The target is a histidine kinase from Verrucomicrobiota, possibly just one domain of it.

Target sequence: MEITDSVATILQHKGQASVQAVTPDTFVYDAIKLMADRNIGCVLVMDGAALLGILSERDYTRKVVLQGRSSKTTTVREIMTREVICVTPQHGVEETLRIVTQSRVRHLPVKDGERIVGLISIGDLVKWVINAQRSALSQLEAYVAGGYPG

Starting binder: SKSVNEQLREMIKELKEEVRKYAEDDDEIEMLIDYLDAAEEVLLGQEMSLKQIKAAIKTILKIVFKGMPNGNEELLEKLLKIIDQ

Predicted complex (target, then binder):
Amino acid sequence: MEITDSVATILQHKGQASVQAVTPDTFVYDAIKLMADRNIGCVLVMDGAALLGILSERDYTRKVVLQGRSSKTTTVREIMTREVICVTPQHGVEETLRIVTQSRVRHLPVKDGERIVGLISIGDLVKWVINAQRSALSQLEAYVAGGYPG
Amino acid sequence: SKSVNEQLREMIKELKEEVRKYAEDDDEIEMLIDYLDAAEEVLLGQEMSLKQIKAAIKTILKIVFKGMPNGNEELLEKLLKIIDQ
């Protein structure tokens, strides 16, 4: 089965409420608390309108916890991922999965021009593929059950 | 008999074991484990048949392996075989 939906379609179904940002001088503890409170796995690191990086729970685990650092004295700037790979709303789901896989990233900001309009995760992409597969199979089953005797 | 959720958990566990055994490097292992974990999380508790679950996981794996720089076709075949057993 081919998935032809775009990132824009995922964002429309997902909603935008979960994109959160912090400043680079925010302490990691506060960023992680924000992630926990909002039930999200990453935050953007912004200076005004400028996207400087991404901080994820994975960054916290690998760069703070396993390094024996304190989240209360380490700033987001010190451990954030600076090489932020973005996609556009027009990117296809399968193309976006390739980008995630090739680039070894777990979250992709979605930019429309200079504006960040959303955030896509591995989980979002996997969920979309699963739901598309489920819908396609259900439609086939309904066609067989409802329209074809035997 | 085993519930669909229990069968899903066992399938994912077996797939992860195969990934750890036959993937080419640690980066490939981490990436494939992430996709399998995400798939399991989404699929648990869904009103889906085992057939639908298998089809979904196969679709994800085929797309992911198509995106890998050095496709590991042997590993993909091993994973698909596990799903179909």
């Amino acid at each position: 089965m081919e998935i032809t939906d775009s990132v824009a379609t995922i964002l429309q179904h997902k909603g935008q409420a979960s994109v959160q940002a912090v400043t680079p001088d925010t302490f990691v503890y506060d960023a992680i608390k924000l992630m926990a409170d909002r039930n999200i796995g990453c935050v953007l690191v912004m200076d005004g309108a400028a996207l400087l990086g991404i901080l994820s729970e994975r960054d916290y685990t690998r760069k703070v916890v396993l390094q024996g650092r304190s989240s209360k004295t380490t700033t987001v700037r010190e451990i954030m991922t600076r090489e932020v790979i973005c996609v556009t709303p027009q990117h296809g789901v399968e193309e976006t999965l390739r980008i995630v896989t090739q680039s070894r990233v777990r979250h992709l900001p979605v930019k429309d021009g200079e504006r960040i309009v959303g955030l896509i995760s591995i989980g979002d992409l996997v969920k979309w593929v699963i739901n598309a597969q489920r819908s396609a199979l259900s439609q086939l089953e309904a066609y067989v059950a409802g329209g074809y005797p035997g | 008999s085993k519930s669909v959720n229990e069968q899903l958990r066992e399938m994912i566990k077996e797939l992860k074991e195969e990934v750890r055994k036959y993937a080419e490097d640690d980066d490939e292992i981490e990436m494939l484990i992430d996709y399998l974990d995400a798939a399991e999380e989404v699929l648990l508790g869904q009103e889906m048949s085992l057939k639908q679950i298998k089809a979904a996981i196969k679709t994800i794996l085929k797309i992911v392996f198509k995106g890998m720089p050095n496709g590991n076709e042997e590993l993909l075949e091993k994973l698909l075989k596990i799903i179909d057993q």

All the structures and outcomes here come from computer models, and none has been checked by experiment.

What does E30A+E47M+I60L do to the starting binder? E30, in helix 2, forms salt bridges with the target's R58 and R62, loop residue E47 grazes its R134, and I60, in helix 3, rests on its V129 and I130. Predicted binding is about the same, so the starting binder remains the parent, the design to beat. L60 shifts to the target's V126 and V129. A30 loses both salt bridges, suggesting they are dispensable.

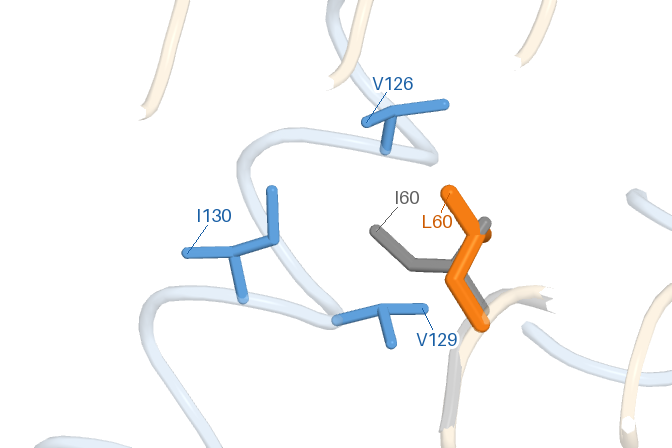
I60L beside the target's V126, V129 and I130, with the old side chain gray, the new one orange and target residues blue. Each close-up shows one of several predicted models, with close polar atoms joined by dashes; the description keeps to bonds found in a majority of the models.

How does I12V+D27E+V64A compare? I12, in helix 1, has no lasting target contact, D27 pairs with the target's R104, and V64 brushes its T101. The prediction hardly moves, and the parent stays. E27 keeps the negative charge and the salt bridge, while the other two positions had little contact to lose.

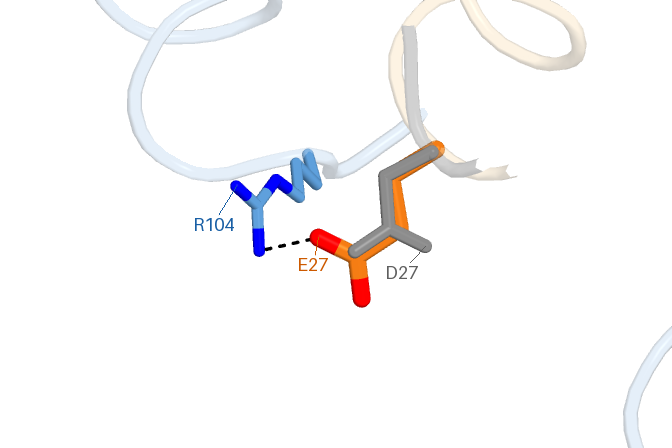
D27E beside the target's R104.

What about E30Y+A56H+I60M? Besides revisiting E30 and I60, it replaces A56, which sits lightly against the target's I130 and Q133. This is a poorer predicted binder. Y30 leans on the target's R58, M60 holds only V126, and H56 meets I130, Q133 and R134. Binder T59 loses its hydrogen bond to Q133 as H56 gains one, so the ring may be crowding its neighbor.

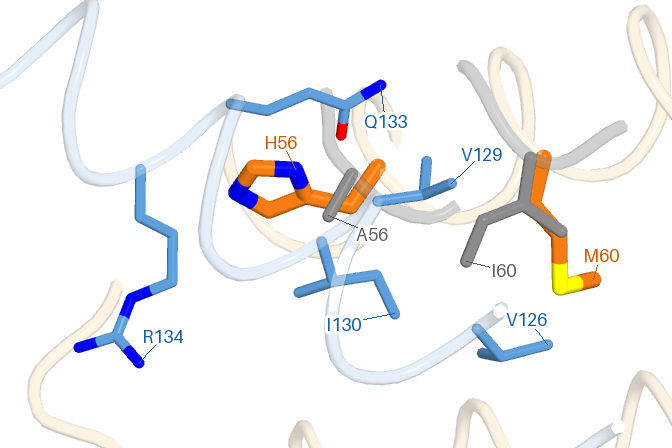
A56H and I60M with the target's V126, V129, I130, Q133 and R134.

Where does Q52L+T59F+I63W land? Along helix 3, Q52 touches the target's L137, T59 hydrogen-bonds to its Q133, and I63 lies against its E94, L97 and V129. The design comes out behind in the prediction. L52 keeps L137, but W63 loses V129, and F59 swaps the hydrogen bond for packing on the target's I3, V129 and Q133. Two large rings a turn apart may fit this surface badly.

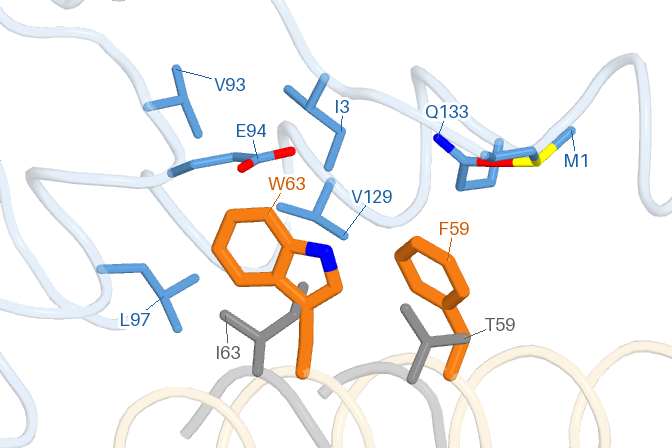
T59F and I63W near the target's I3, E94, L97, V129 and Q133.

What happens with D34M+A38E+A39Y in helix 2? D34 forms a salt bridge with the target's R106, A38 sits on its V126, and A39 skims its V126 and I130. Predicted binding is weaker. M34 meets R106 and I122 without the charge pairing, E38 moves to G123, and Y39 takes up V126. Losing a salt bridge and placing a carboxylate by a nonpolar patch could both hurt.

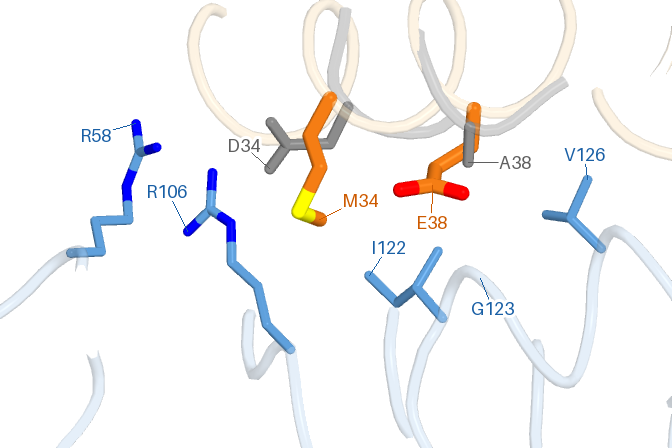
D34M and A38E with the target's R58, R106, I122, G123 and V126.

What comes of A39S+L43I+V64T? A39 and V64 lie at the fringe, while L43 covers the target's I130. The result is level with the parent in the prediction and is not kept. I43 still covers I130, and T64 settles on the target's T101. Binder Q46 and Q52 gain hydrogen bonds, but these modest swaps seem to preserve much the same fit.

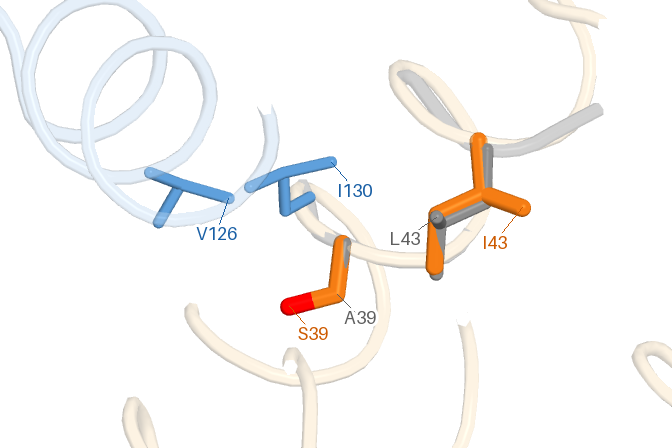
A39S and L43I near the target's V126 and I130.

How does E28I+E47F+A56F fare? E28 only grazes the target's R104, E47 its R134, and A56 its I130 and Q133. The design is expected to be a weaker binder. I28 and F47 find little or nothing to hold, while F56 presses on the target's I130, Q133 and R134. As with histidine, a ring at 56 may be too bulky, though swapping two glutamates for exposed hydrophobic groups could also matter.

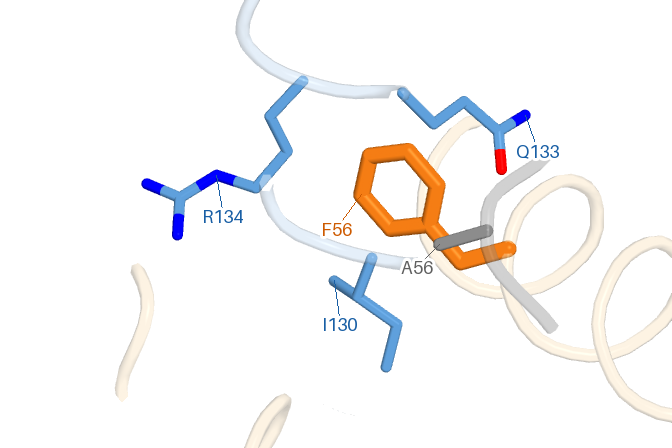
A56F against the target's I130, Q133 and R134.

And D27E+A38L+Q46L? D27 pairs with the target's R104, A38 touches only its V126, and loop residue Q46 hydrogen-bonds to its R134. This is a better predicted binder and becomes the parent. L38 spans the target's I122, G123 and V126, L46 lies along R134, and binder K66 now reaches R98. Since D27E already appeared in a neutral design, the leucines are the likelier cause. Glycine has no side chain, so G123 plausibly leaves a hollow for L38 to fill.

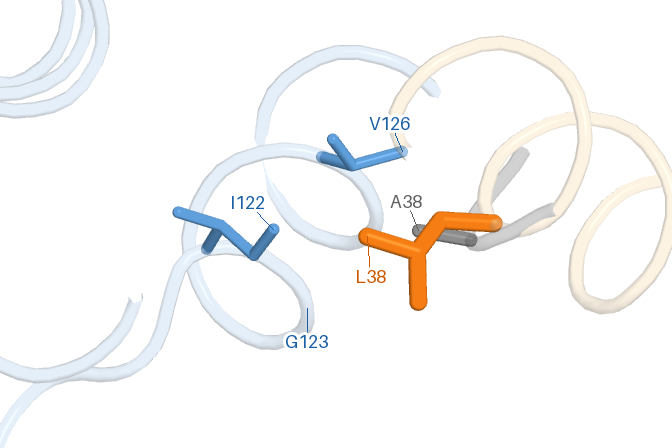
A38L with the target's I122, G123 and V126.

What does L38V+M48A+K66A do to the new parent? L38 covers the patch around the target's G123, loop residue M48 rests on its I130 and R134, and K66 lies against its R98. Predicted binding weakens. V38 reaches only V126, and both alanines nearly lose contact. The shorter side chains probably bury less surface, though their effects cannot be separated.

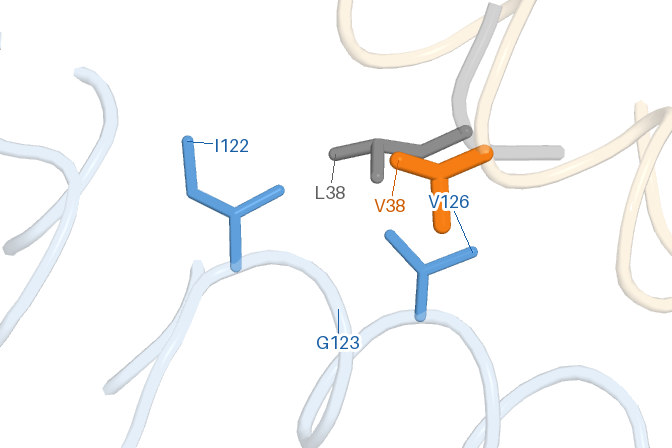
L38V with the target's I122, G123 and V126.

How about M31T+A55D+T59N? M31 lies across the target's T101 and R104, A55 touches its Q133, and T59 contacts its V129 and hydrogen-bonds to Q133. The design falls behind in the prediction. T31 retains just a glancing touch on T101, and N59 loses V129. D55 and N59 both make hydrogen bonds with Q133, which apparently do not make up for the lost packing.

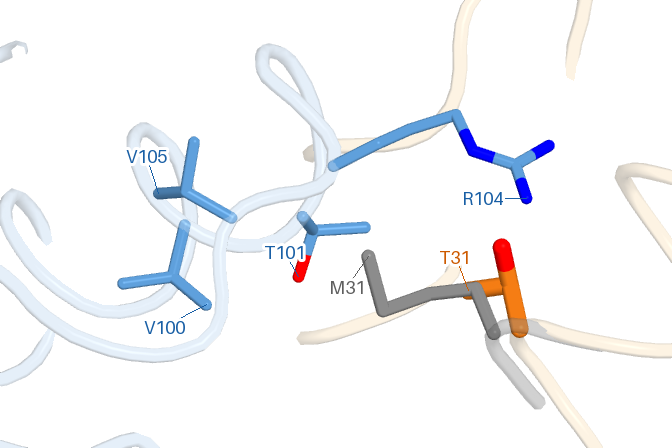
M31T near the target's V100, T101, R104 and V105.

What is the effect of L38A+M48V+I60V? L38 spans the target's I122, G123 and V126, while M48 and I60 both touch its I130 and also reach R134 and V129, respectively. The result is a poorer predicted binder. A38 and V60 contact only the target's V126, and V48 only R134. Again, shortening nonpolar side chains seems to leave this surface less well covered.

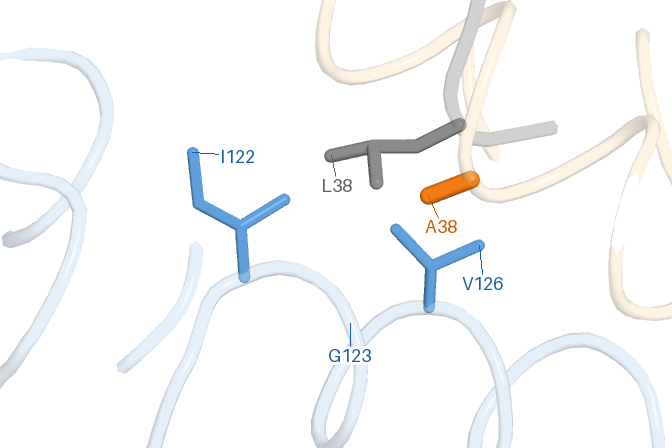
L38A with the target's I122, G123 and V126.

Where does M31I+E47N+A56V leave things? M31 contacts the target's T101 and R104, E47 brushes its R134, and A56 now touches its Q133. Predicted binding is stronger, and this becomes the parent. I31 keeps R104, N47 stays peripheral, and V56 sits on the target's I130. Binder Q52 gains a hydrogen bond to the target's E141, and Y35 gains one to the L97 backbone. Valine may suit the space at 56 better than a ring, though any of the three mutations could contribute.

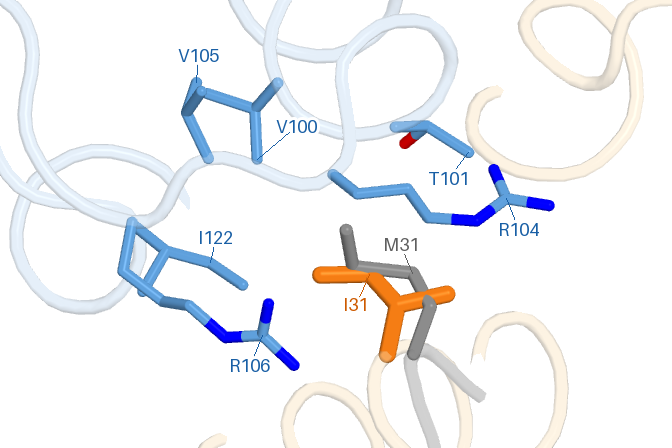
M31I near the target's V100, T101, R104 and R106.

What follows from E30H+Y35F+I63R? E30 pairs with the target's R58 and R62, and I63 rests on its E94 and L97. Y35 lies on its L97, I122 and V126, hydrogen-bonding to T101 and the L97 backbone. This design is expected to be a much weaker binder. H30 loses the salt bridges and F35 the hydrogen bonds, while R63 leaves L97 and pairs with E94. Since E30A was tolerated, a charge beside the nonpolar patch is a plausible suspect, as is the missing hydroxyl.

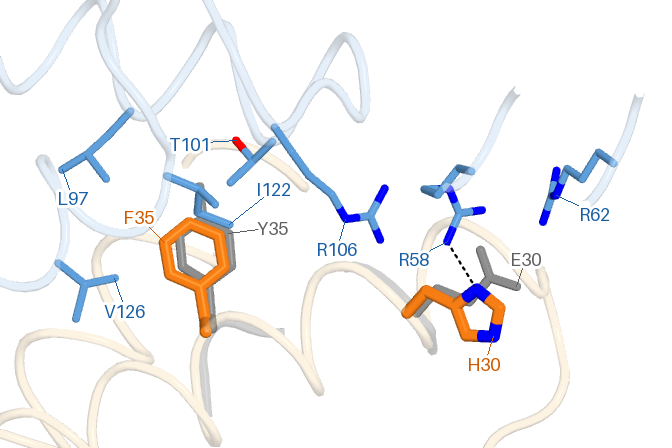
E30H and Y35F with the target's R58, R62, L97, T101, I122 and V126.

What do we get from L43M+Q52E+A55V? L43 covers the target's I130, Q52 touches its L137 and hydrogen-bonds to its E141, and A55 skims L137. Predicted binding is essentially unchanged, so the parent stands. M43 keeps I130 and V55 gains packing on L137, perhaps offsetting the cost of putting E52 near the like charge of E141.

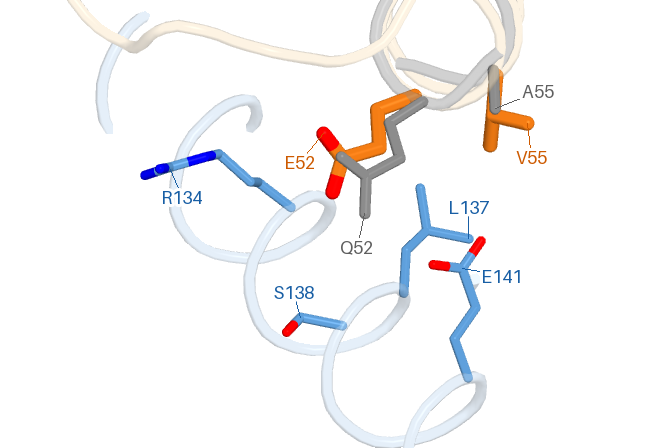
Q52E and A55V near the target's L137 and E141.

How does E27Y+E28Q+A39G turn out? In this parent, E27 and E28 only brush the target's R104, and A39 its V126 and I130. The design trails in the prediction. Y27 lies on R104 and hydrogen-bonds to the target's T101 backbone, but binder I31 loses R104 and D34 loses its salt bridge to the target's R58. Removing two acids near an arginine may hurt, and glycine may loosen helix 2.

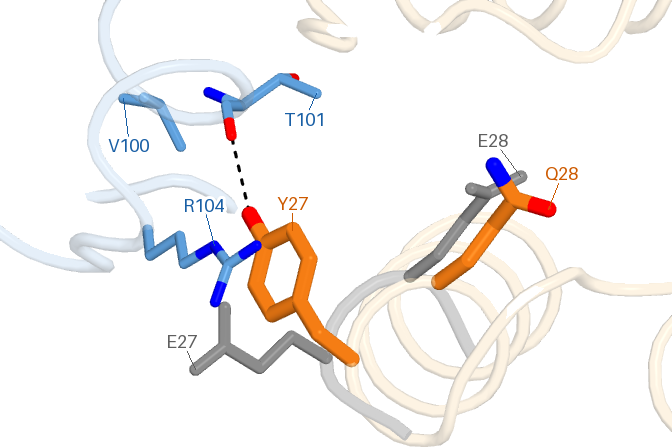
E27Y and E28Q near the target's V100, T101 and R104.

What about Y35I+Q52E+V56A? Y35 reaches the target's L97, T101, I122 and V126, Q52 meets its L137 and E141, and V56 sits on its I130. The prediction is roughly a tie, and the parent is retained. I35 holds only I122, E52 again faces E141, and A56 touches I130 and Q133. Binder M48, A55 and T59 gain contacts, but these do not clearly explain why losing the tyrosine costs so little.

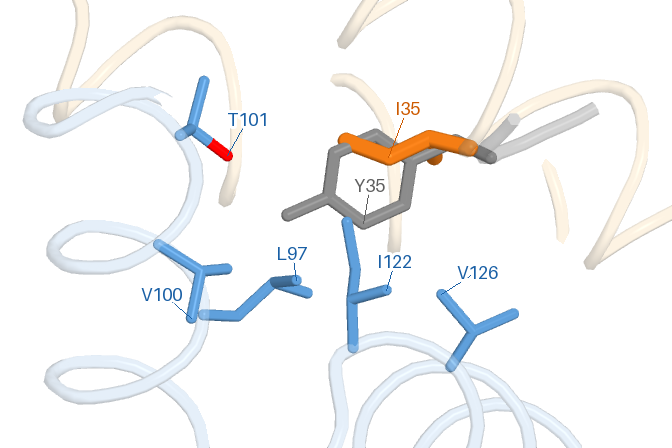
Y35I with the target's L97, T101, I122 and V126.

What does E28A+D34G+I63Q bring? E28 grazes the target's R104, D34 bridges its R58 and R106, and I63 rests on its E94 and L97. Predicted binding is far weaker. The binder cannot be placed reliably, so new contacts are unknown. Glycine removes the charge pairing and may destabilize helix 2, while glutamine makes a nonpolar contact polar.

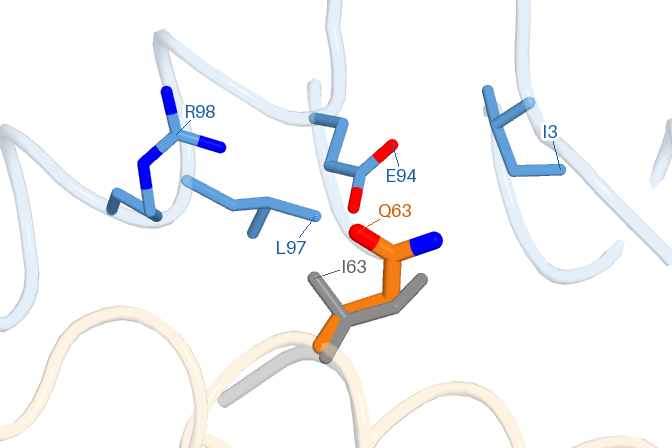
I63Q near the target's I3, E94, L97 and R98.

And how does I31H+N47D+I60R compare? I31 lies against the target's R104, N47 brushes its R134, and I60 sits on its I130. The design comes out far behind in the prediction, with no dependable binding arrangement. An arginine at 60 would probably force a charge into the nonpolar center, though the other mutations may share the blame.

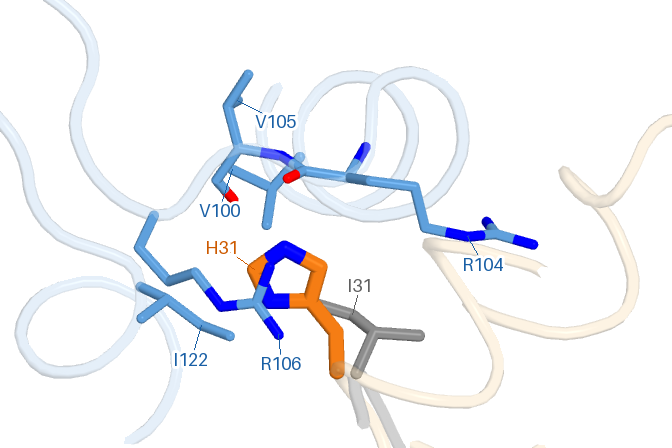
I31H, laid onto the parent's pose, near the target's V100, R104, V105, R106 and I122.

The best design overall is the M31I+E47N+A56V variant, which also carries D27E+A38L+Q46L. It is a better predicted binder than the start, with a confidently modelled interface.

Final binder: SKSVNEQLREMIKELKEEVRKYAEDDEEIEILIDYLDLAEEVLLGLNMSLKQIKAVIKTILKIVFKGMPNGNEELLEKLLKIIDQ

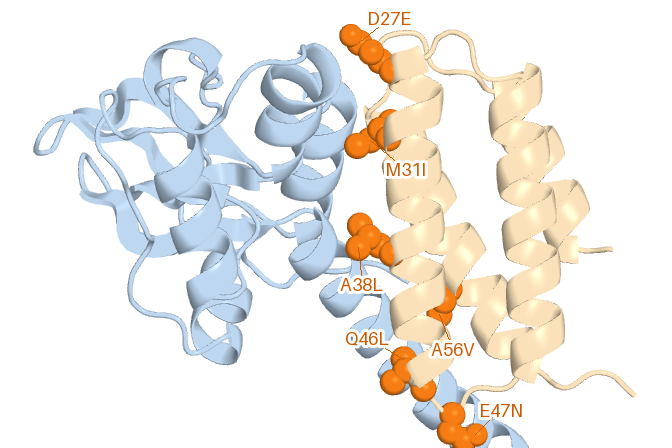
The final complex, with the target pale blue, the binder pale orange and side chains that differ from the start as orange spheres.

For this target, the predictions favor medium-sized nonpolar side chains on binder helices 2 and 3. L38 covers the target's I122, G123 and V126, while V42, L43, V56 and I60 gather around its I130, and I63 meets its L97. Binder I31, L46 and M48 lie along the target's R104 and R134. An acid at binder position 34, facing the target's R58 and R106, looks worth keeping. E30, Y35 and Q52 make attractive contacts, yet each can be replaced in a design that holds level.

The predictions disfavor designs with shorter side chains at binder positions 38 and 48, rings at 56, 59 or 63, polar or charged residues at 31, 38, 60 or 63, and glycine in helix 2. Because mutations always came in groups, these preferences remain inferences.